Antibody mutations against a bacterial DUF3828 domain-containing protein

The starting design is an antibody Fv that sits mainly on loops of its target, a bacterial DUF3828 domain-containing protein, making most of its contacts through VH. All structures and binding changes described here are computed predictions, and none has been checked by experiment.

Target sequence: MQTPESVVKDLYKHHDQDQSPFFQTRSRASVDTYFVRKLADLIWKDVVSHQDEVGAIGADPLYNAQDTDIKNRSFGKAAIQNGLATVTVSFENFGEKQKVQFLLRQEKERWKIENIKYADGSSLMGWLTAN

Starting design: VH: EVQLVESGGGLIQPGGSLRLSCAASGLTLKNFSMHWVRQAPGKGLEWVSVLLLLGKTGYADSVKGRFTISRNNSKNTLYLQMNSLRAEDTAIYYCARTLFGAFASWGQGTLVTVSS VL: DIQMTQSPSSVSASVGDRVTITCRASQGISTYLAWYQQKPGKAPQLLIYAASKLQSGVPPRFSGSGSGTDFTLTITSLQPEDFASYYCQQNYSKIGTTFGGGTKVEIK

Predicted complex (target, then binder):
Amino acid sequence: MQTPESVVKDLYKHHDQDQSPFFQTRSRASVDTYFVRKLADLIWKDVVSHQDEVGAIGADPLYNAQDTDIKNRSFGKAAIQNGLATVTVSFENFGEKQKVQFLLRQEKERWKIENIKYADGSSLMGWLTAN
Amino acid sequence: EVQLVESGGGLIQPGGSLRLSCAASGLTLKNFSMHWVRQAPGKGLEWVSVLLLLGKTGYADSVKGRFTISRNNSKNTLYLQMNSLRAEDTAIYYCARTLFGAFASWGQGTLVTVSS
Amino acid sequence: DIQMTQSPSSVSASVGDRVTITCRASQGISTYLAWYQQKPGKAPQLLIYAASKLQSGVPPRFSGSGSGTDFTLTITSLQPEDFASYYCQQNYSKIGTTFGGGTKVEIK
Repeated sequence: MQTPESVVKDLYKHHDQDQSPFFQTRSRASVDTYFVRKLADLIWKDVVSHQDEVGAIGADPLYNAQDTDIKNRSFGKAAIQNGLATVTVSFENFGEKQKVQFLLRQEKERWKIENIKYADGSSLMGWLTAN
Repeated sequence: EVQLVESGGGLIQPGGSLRLSCAASGLTLKNFSMHWVRQAPGKGLEWVSVLLLLGKTGYADSVKGRFTISRNNSKNTLYLQMNSLRAEDTAIYYCARTLFGAFASWGQGTLVTVSS
Repeated sequence: DIQMTQSPSSVSASVGDRVTITCRASQGISTYLAWYQQKPGKAPQLLIYAASKLQSGVPPRFSGSGSGTDFTLTITSLQPEDFASYYCQQNYSKIGTTFGGGTKVEIK
């Protein structure tokens, strides 16, 4: 029923309404909706360790930015190899082209995000596991 | 044109409270990480506080527990609530917004003097 | 916390001189460094971001270089309006961003 693309699209839809798990959520279930267990555990640990204060997620993880003026956002078709789906989201931020790469795997027959990779070589998993 | 205008500074006794405001025009505050930076008379710049895009906050150790940063999106205004003020909090307080992590826009500053 | 050591604390120079200001970070900060100019009684203004990129409207006599721990701001031909204080700032940390101690450029 769901596709890798639909998971990513849904996450952005809620995020742009300030309703994604990244907006000071107190719900583990909200995190589990989108992320595989390993990543969800790390996100939740960051949330419970820091409450309303900044933690390991110090920028918007869907736009890799501390400031946004988003235009021309589009979602690529999933590329699936060895059970790993890759979905690329493209947009302009302050007129500069950006890409964010979502890696997804199935968990109990549902696609969930395993990592978010950025053009500068960093990733959400990397942010959460650094120091 | 981006403009940031601070207000609410003044003379206050130690232990008192003030709330600083930073009214913004030419930008939507919620789209930027917003900061307070202060400068004591004759001294350098000191970072005070941040309000990040996702609503998370951070504070310098010297002000943690005493200062609270916040925003009213409908008024496009940033605030700094300052409690338990000390003489060492005497400074000009600037609000600043980031662009690519650097402070691209600054207000003119508002003076806070904490003196007996 | 990342400490920024800025030098010199002051420099006396004449119009036309080349002025070099340095910052050293206590740990690697990649290119997450900015430079600011501040004139007396005024707010700071951004000169350089990402270590080497000129902010819009900044004259080309200003340049920034460096990465990692060592950074330089250069003014290649000092003008009367350049007599001011200069600060570096690391923005590698989202909280605890820190400034160098400042450099006052004075007329000789």

Numbering is sequential along each chain. Antibody residues carry the label VH or VL, and unlabelled residues belong to the target.

In CDR-H1, VH K30 forms a salt bridge with D18, and VH F32 rests against D67 and F94. In CDR-H2, VH L54 lies on F22, F23 and D60, while VH K56 runs along Q51 to V54. CDR-H3 reaches D67 and F94, and CDR-L3 meets V54, G58 and Q66. Each step is compared with the parent, the best design so far.

Step 1. What happens with VH K to E at position 56, VH F to P at position 100 and VL I to V at position 95?

Result: The model makes this variant less likely to bind and cannot place it reliably. In the parent, VH K56 lies beside D52 and E53, which might repel a glutamate. VH F100 hydrogen-bonds to D67 through its backbone, where proline has no amide hydrogen to offer, and VL I95 touches V54. Any of the three could be responsible.

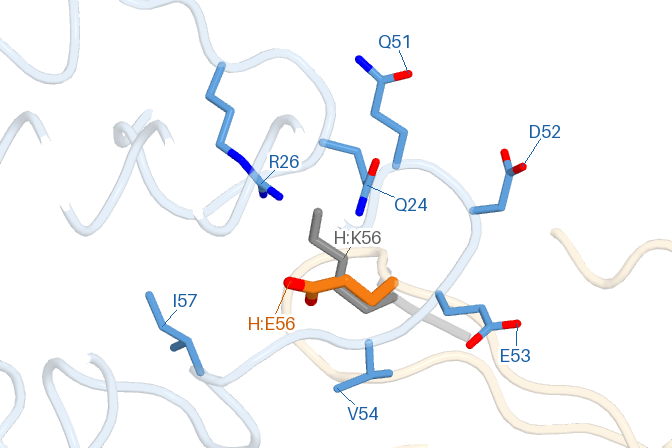
VH position 56, K to E, near D52, E53 and V54, with the old side chain gray, the new one orange and target residues blue. Dashes in these pictures mark polar contacts in a single prediction; the description keeps to bonds found in a majority of the models.

Step 2. What does VL K to N at position 94 do?

Result: Binding becomes less likely, by the model. This CDR-L3 lysine lies against G58 and Q66. Asparagine may lack the reach or charge to replace it, though the variant's pose is too uncertain to tell.

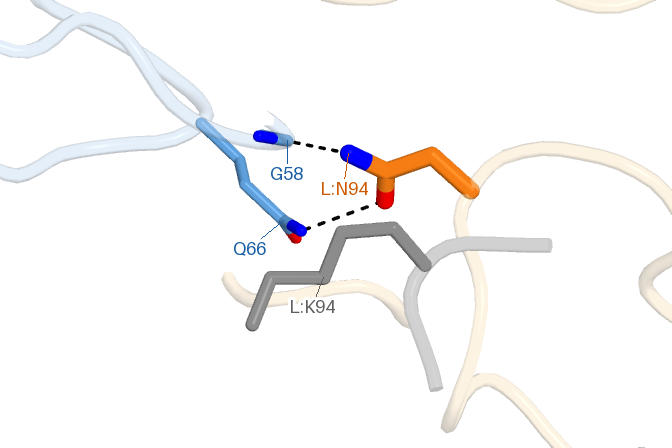
VL position 94, K to N, with G58 and Q66.

Step 3. How does VH G to I at position 58 fare?

Result: The variant is far more likely to bind, by the model, and becomes the parent. The CDR-H2 glycine has no stable contact, whereas isoleucine packs against E53, plausibly filling empty space. Neighbours adjust too: VH K56 gains a hydrogen bond to the H50 backbone, VH L53 trades D67 for D60, and VH L52 loosens from V54.

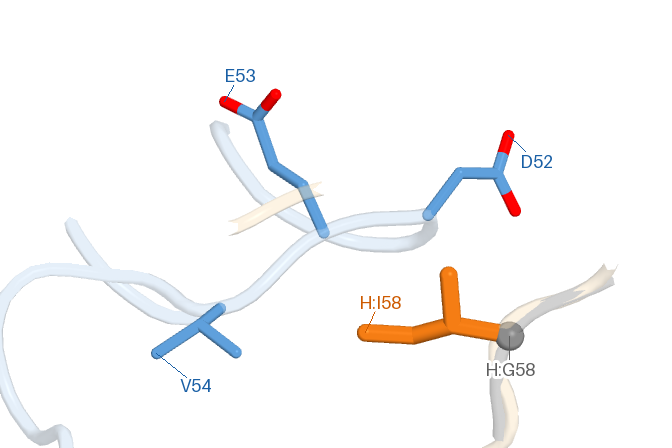
VH position 58, G to I, with D52, E53 and V54, the old binder overlaid on the new pose.

Step 4. What about VH L to H at position 53, VH L to T at position 54 and VL K to V at position 94?

Result: The modelled likelihood of binding falls sharply, and no dependable pose emerges. In the parent, VH L53 contacts D60 and Q66, VH L54 covers F22, F23 and D60, and VL K94 now sits on V54. Smaller, polar threonine may suit the two phenylalanines poorly, but its effect is not isolated.

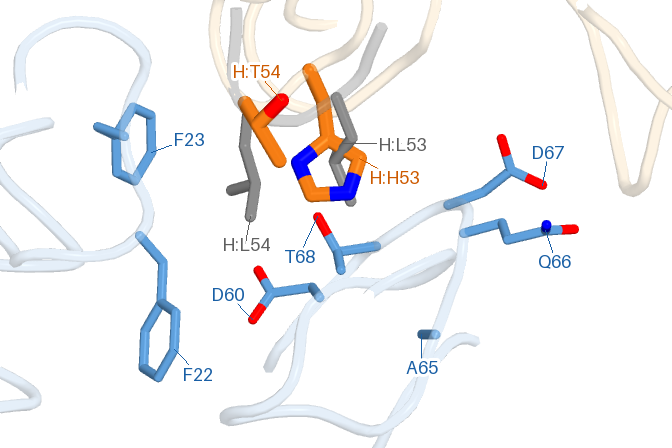
VH positions 53, L to H, and 54, L to T, overlaid on the earlier pose near F22, F23, D60 and Q66.

Step 5. What follows from VH S to R at position 33, VH L to T at position 53 and VL I to N at position 95?

Result: By the model, this design is more likely to bind, so all three mutations carry forward. VH S33 only grazes D67, but arginine forms a salt bridge with it and hydrogen-bonds to Q66. VL N95 keeps its predecessor's contact with E53 and adds a hydrogen bond to the V54 backbone. VH T53 gives up most of the leucine's packing, and VH I58 leaves E53. The new polar bonds may outweigh those losses.

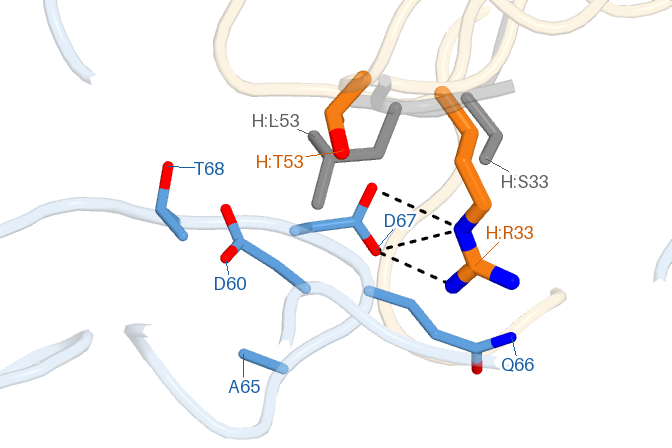
VH positions 53, L to T, and 33, S to R, with D60, Q66 and D67.

Step 6. What is the effect of VH T to K at position 98?

Result: It leaves the antibody less likely to bind, by the model. Both side chains at this CDR-H3 position merely brush D67, so the added charge yields no salt bridge. VH L99 even gains contact with D67, and the contacts do not explain the decline.

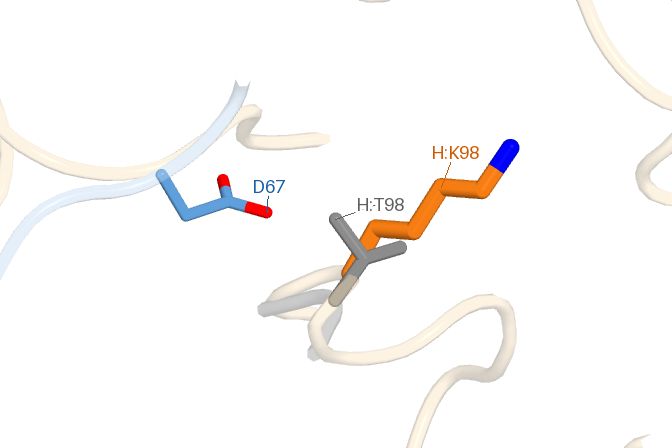
VH position 98, T to K, with D67.

Step 7. How do VH K to E at position 56 and VH T to D at position 98 do together?

Result: The model rates binding as less likely. The pose changes, and VH E56 keeps none of the lysine's backbone hydrogen bonds to H50 and E53. VH D98 ends up skimming V54 instead of D67. Both mutations put negative charge near acidic loops, so repulsion is a reasonable inference.

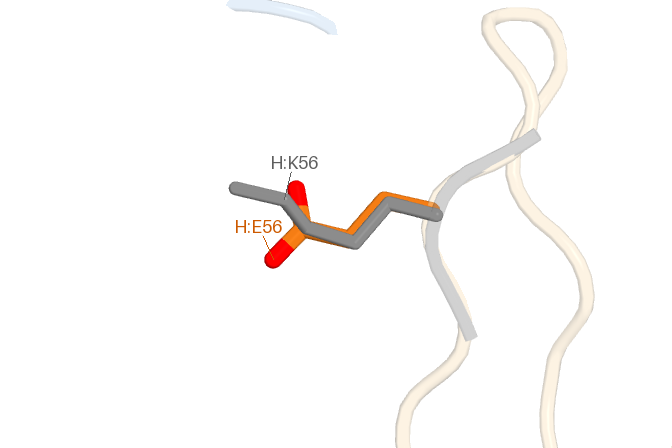
VH position 56, K to E, the old binder overlaid on the new pose, with no target residue near enough to draw.

Step 8. What does VH L to N at position 52 change?

Result: This variant is less likely to bind, by the model. Either side chain makes only faint contact with V54, but VH K56 shifts its hydrogen bonding from H50 and E53 to Q51. The leucine may help by supporting the shape of CDR-H2.

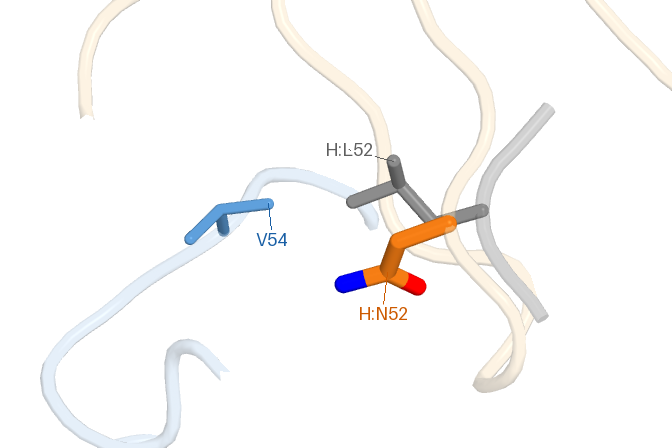
VH position 52, L to N, with V54.

Step 9. What comes of VH T to A at position 98 and VH L to Y at position 99?

Result: Binding is much less likely in the model. VH A98 loses the marginal D67 contact. Where VH L99 rests on F94, the tyrosine hydrogen-bonds to D60 and lies against Q66 and D67, in a different pose. Those new contacts may come at the expense of the overall fit.

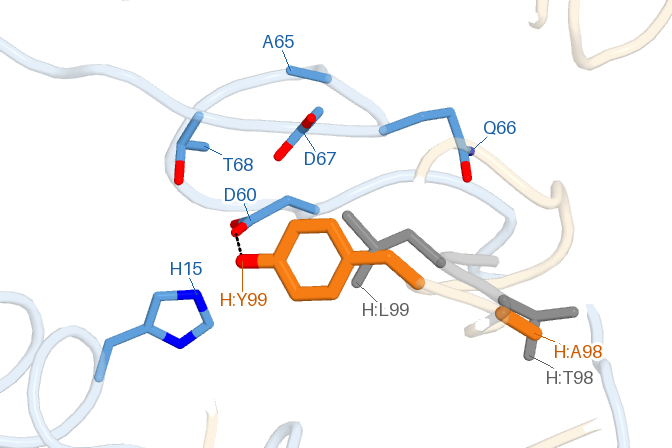
VH positions 99, L to Y, and 98, T to A, with D60, Q66 and D67, the old binder overlaid on the new pose.

Step 10. What about three VH mutations, F to I at position 32, K to V at position 56 and I to Y at position 58?

Result: The model finds the trio far less likely to bind. VH I32 hardly reaches D67 and F94, which the aromatic ring covers in the parent. VH V56 loses the lysine's hydrogen bonds and touches Q24 instead. VH Y58 adds bonds to the E53 and V54 backbones, apparently too little to compensate.

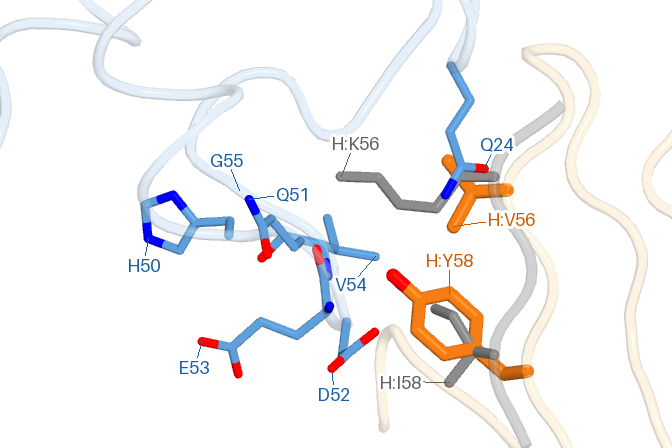
VH positions 56, K to V, and 58, I to Y, with Q24, E53 and V54.

Step 11. How do VH G to N at position 101 and VL N to Q at position 91 fare?

Result: The pair is more likely to bind, by the model, and both mutations enter the parent. VH N101 just reaches Q66, which glycine does not, and neither residue at VL position 91 holds a target contact. VH R33 gains packing on D67 but loses its hydrogen bond to Q66. The benefit may be indirect, through the shape of the CDR3 loops.

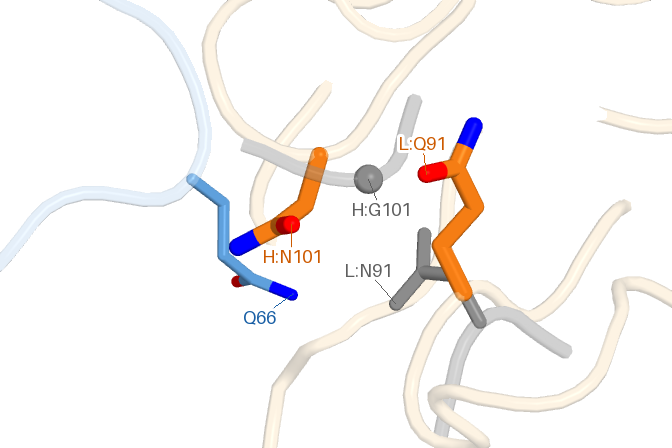
VH position 101, G to N, and VL position 91, N to Q, with Q66.

Step 12. What happens with VH N to S at position 101?

Result: The modelled likelihood of binding stays about level, and the parent stands. Serine drops the light touch on Q66, suggesting that this contact matters little.

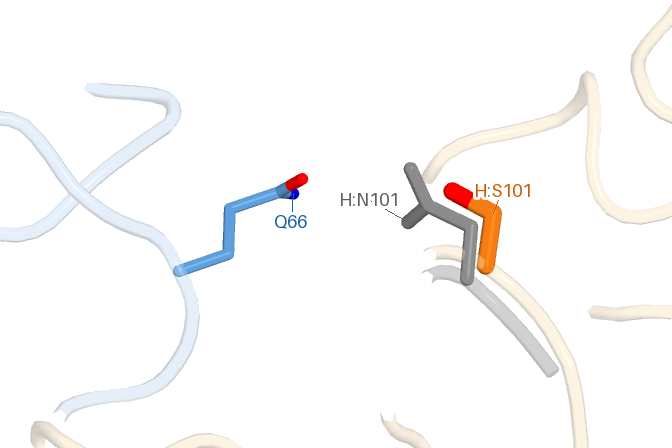
VH position 101, N to S, with Q66.

Step 13. What follows from VH K to R at position 56, VH A to P at position 102 and VL K to Y at position 94?

Result: By the model, the variant is much less likely to bind, and its placement is uncertain. In the parent, VH K56 bonds to H50 and E53, VL K94 lies on V54, and VH A102 is off the interface. Bulkier side chains could crowd the V54 loop, or proline could distort CDR-H3.

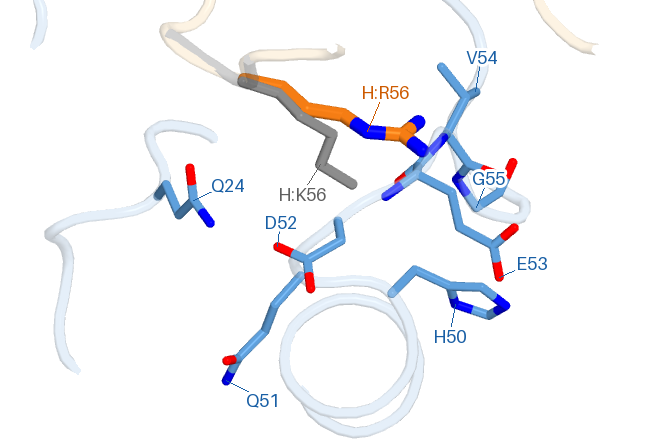
VH position 56, K to R, overlaid on the earlier pose near H50, E53 and V54.

Step 14. What does VH N to D at position 101 do?

Result: The design is about as likely to bind as before, by the model, so asparagine stays. Aspartate grazes Q66 in the same way, and this peripheral position seems to tolerate the charge.

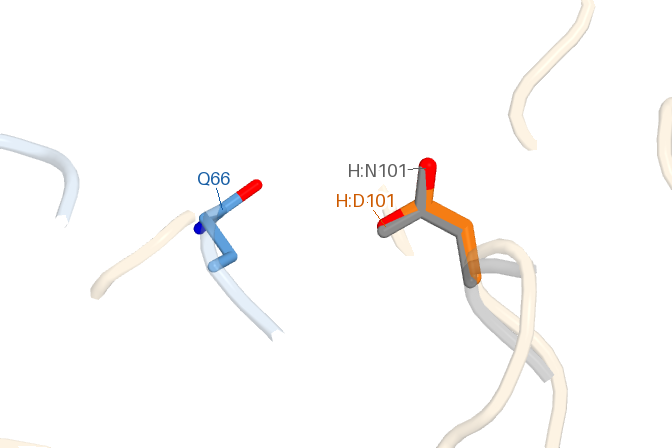
VH position 101, N to D, with Q66.

Step 15. What about VH K to L at position 56 and VH T to N at position 98?

Result: The model sees little change in the likelihood of binding, and the parent is kept. VH L56 exchanges the lysine's hydrogen bonds for packing along D52, E53 and V54, while VH N98 brushes D67 as threonine does. A positive charge at VH position 56 therefore appears dispensable.

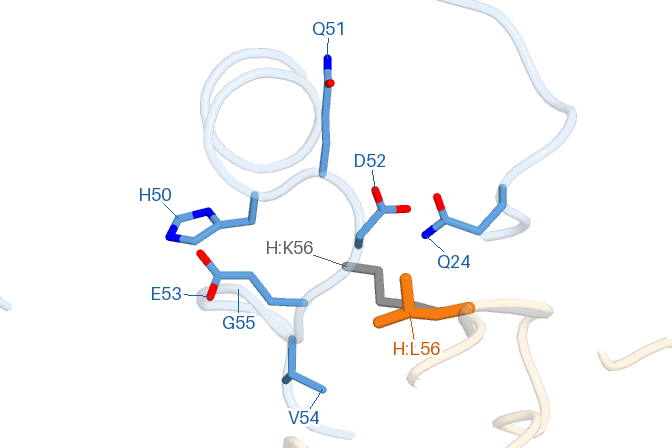
VH position 56, K to L, with D52, E53 and V54.

Step 16. How do VH K to G at position 30, VH L to S at position 54 and VL N to H at position 95 fare?

Result: Binding becomes far less likely, by the model, with no trustworthy pose. Glycine cannot keep the VH K30 salt bridge to D18, serine offers less cover for F23 than VH L54, and histidine may disturb the VL N95 bond to V54. Their separate costs are unknown.

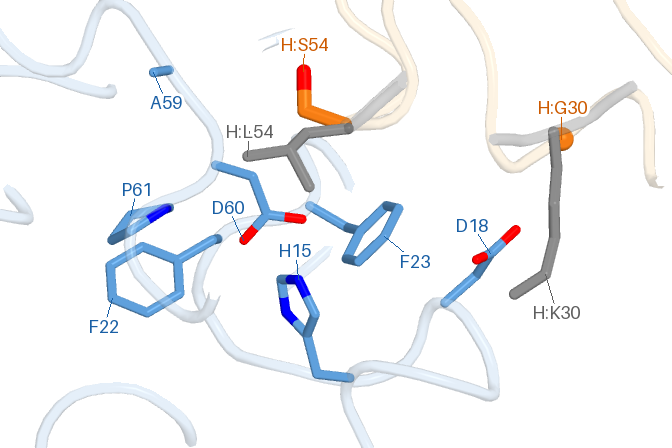
VH positions 54, L to S, and 30, K to G, overlaid on the earlier pose near D18, F23 and D60.

The best design comes from step 11 and carries VH R33, T53, I58 and N101 with VL Q91 and N95. Its interface is predicted with confidence, and the model finds it far more likely to bind than the starting design.

Final design: VH: EVQLVESGGGLIQPGGSLRLSCAASGLTLKNFRMHWVRQAPGKGLEWVSVLLTLGKTIYADSVKGRFTISRNNSKNTLYLQMNSLRAEDTAIYYCARTLFNAFASWGQGTLVTVSS VL: DIQMTQSPSSVSASVGDRVTITCRASQGISTYLAWYQQKPGKAPQLLIYAASKLQSGVPPRFSGSGSGTDFTLTITSLQPEDFASYYCQQQYSKNGTTFGGGTKVEIK

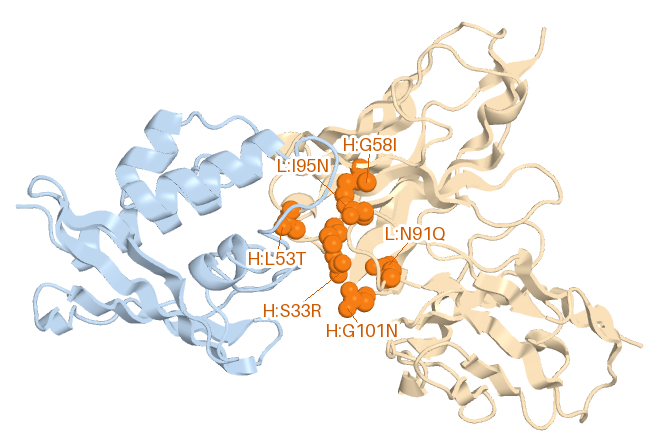
The final complex, with the target pale blue, the binder pale orange and side chains that differ from the start as orange spheres.

The predictions favor positive charges that pair directly with the target's aspartates: VH R33 with D67, and VH K30 and framework VH R71 with D18. They favor hydrophobic cover from VH F32 and VH L99 on F94, and from VH L54 on F23, although these positions change only in combinations. Along H50 to V54, they favor lysine or leucine at VH position 56, isoleucine over glycine at VH position 58, lysine at VL position 94 and a backbone-bonding asparagine at VL position 95. VH position 101 accepts several small polar residues.

The model disfavors asparagine at VH position 52 or VL position 94, and lysine at VH position 98. Less certainly, since the mutations come in groups, it argues against glutamate at VH position 56, proline in CDR-H3, and small polar replacements for VH L54.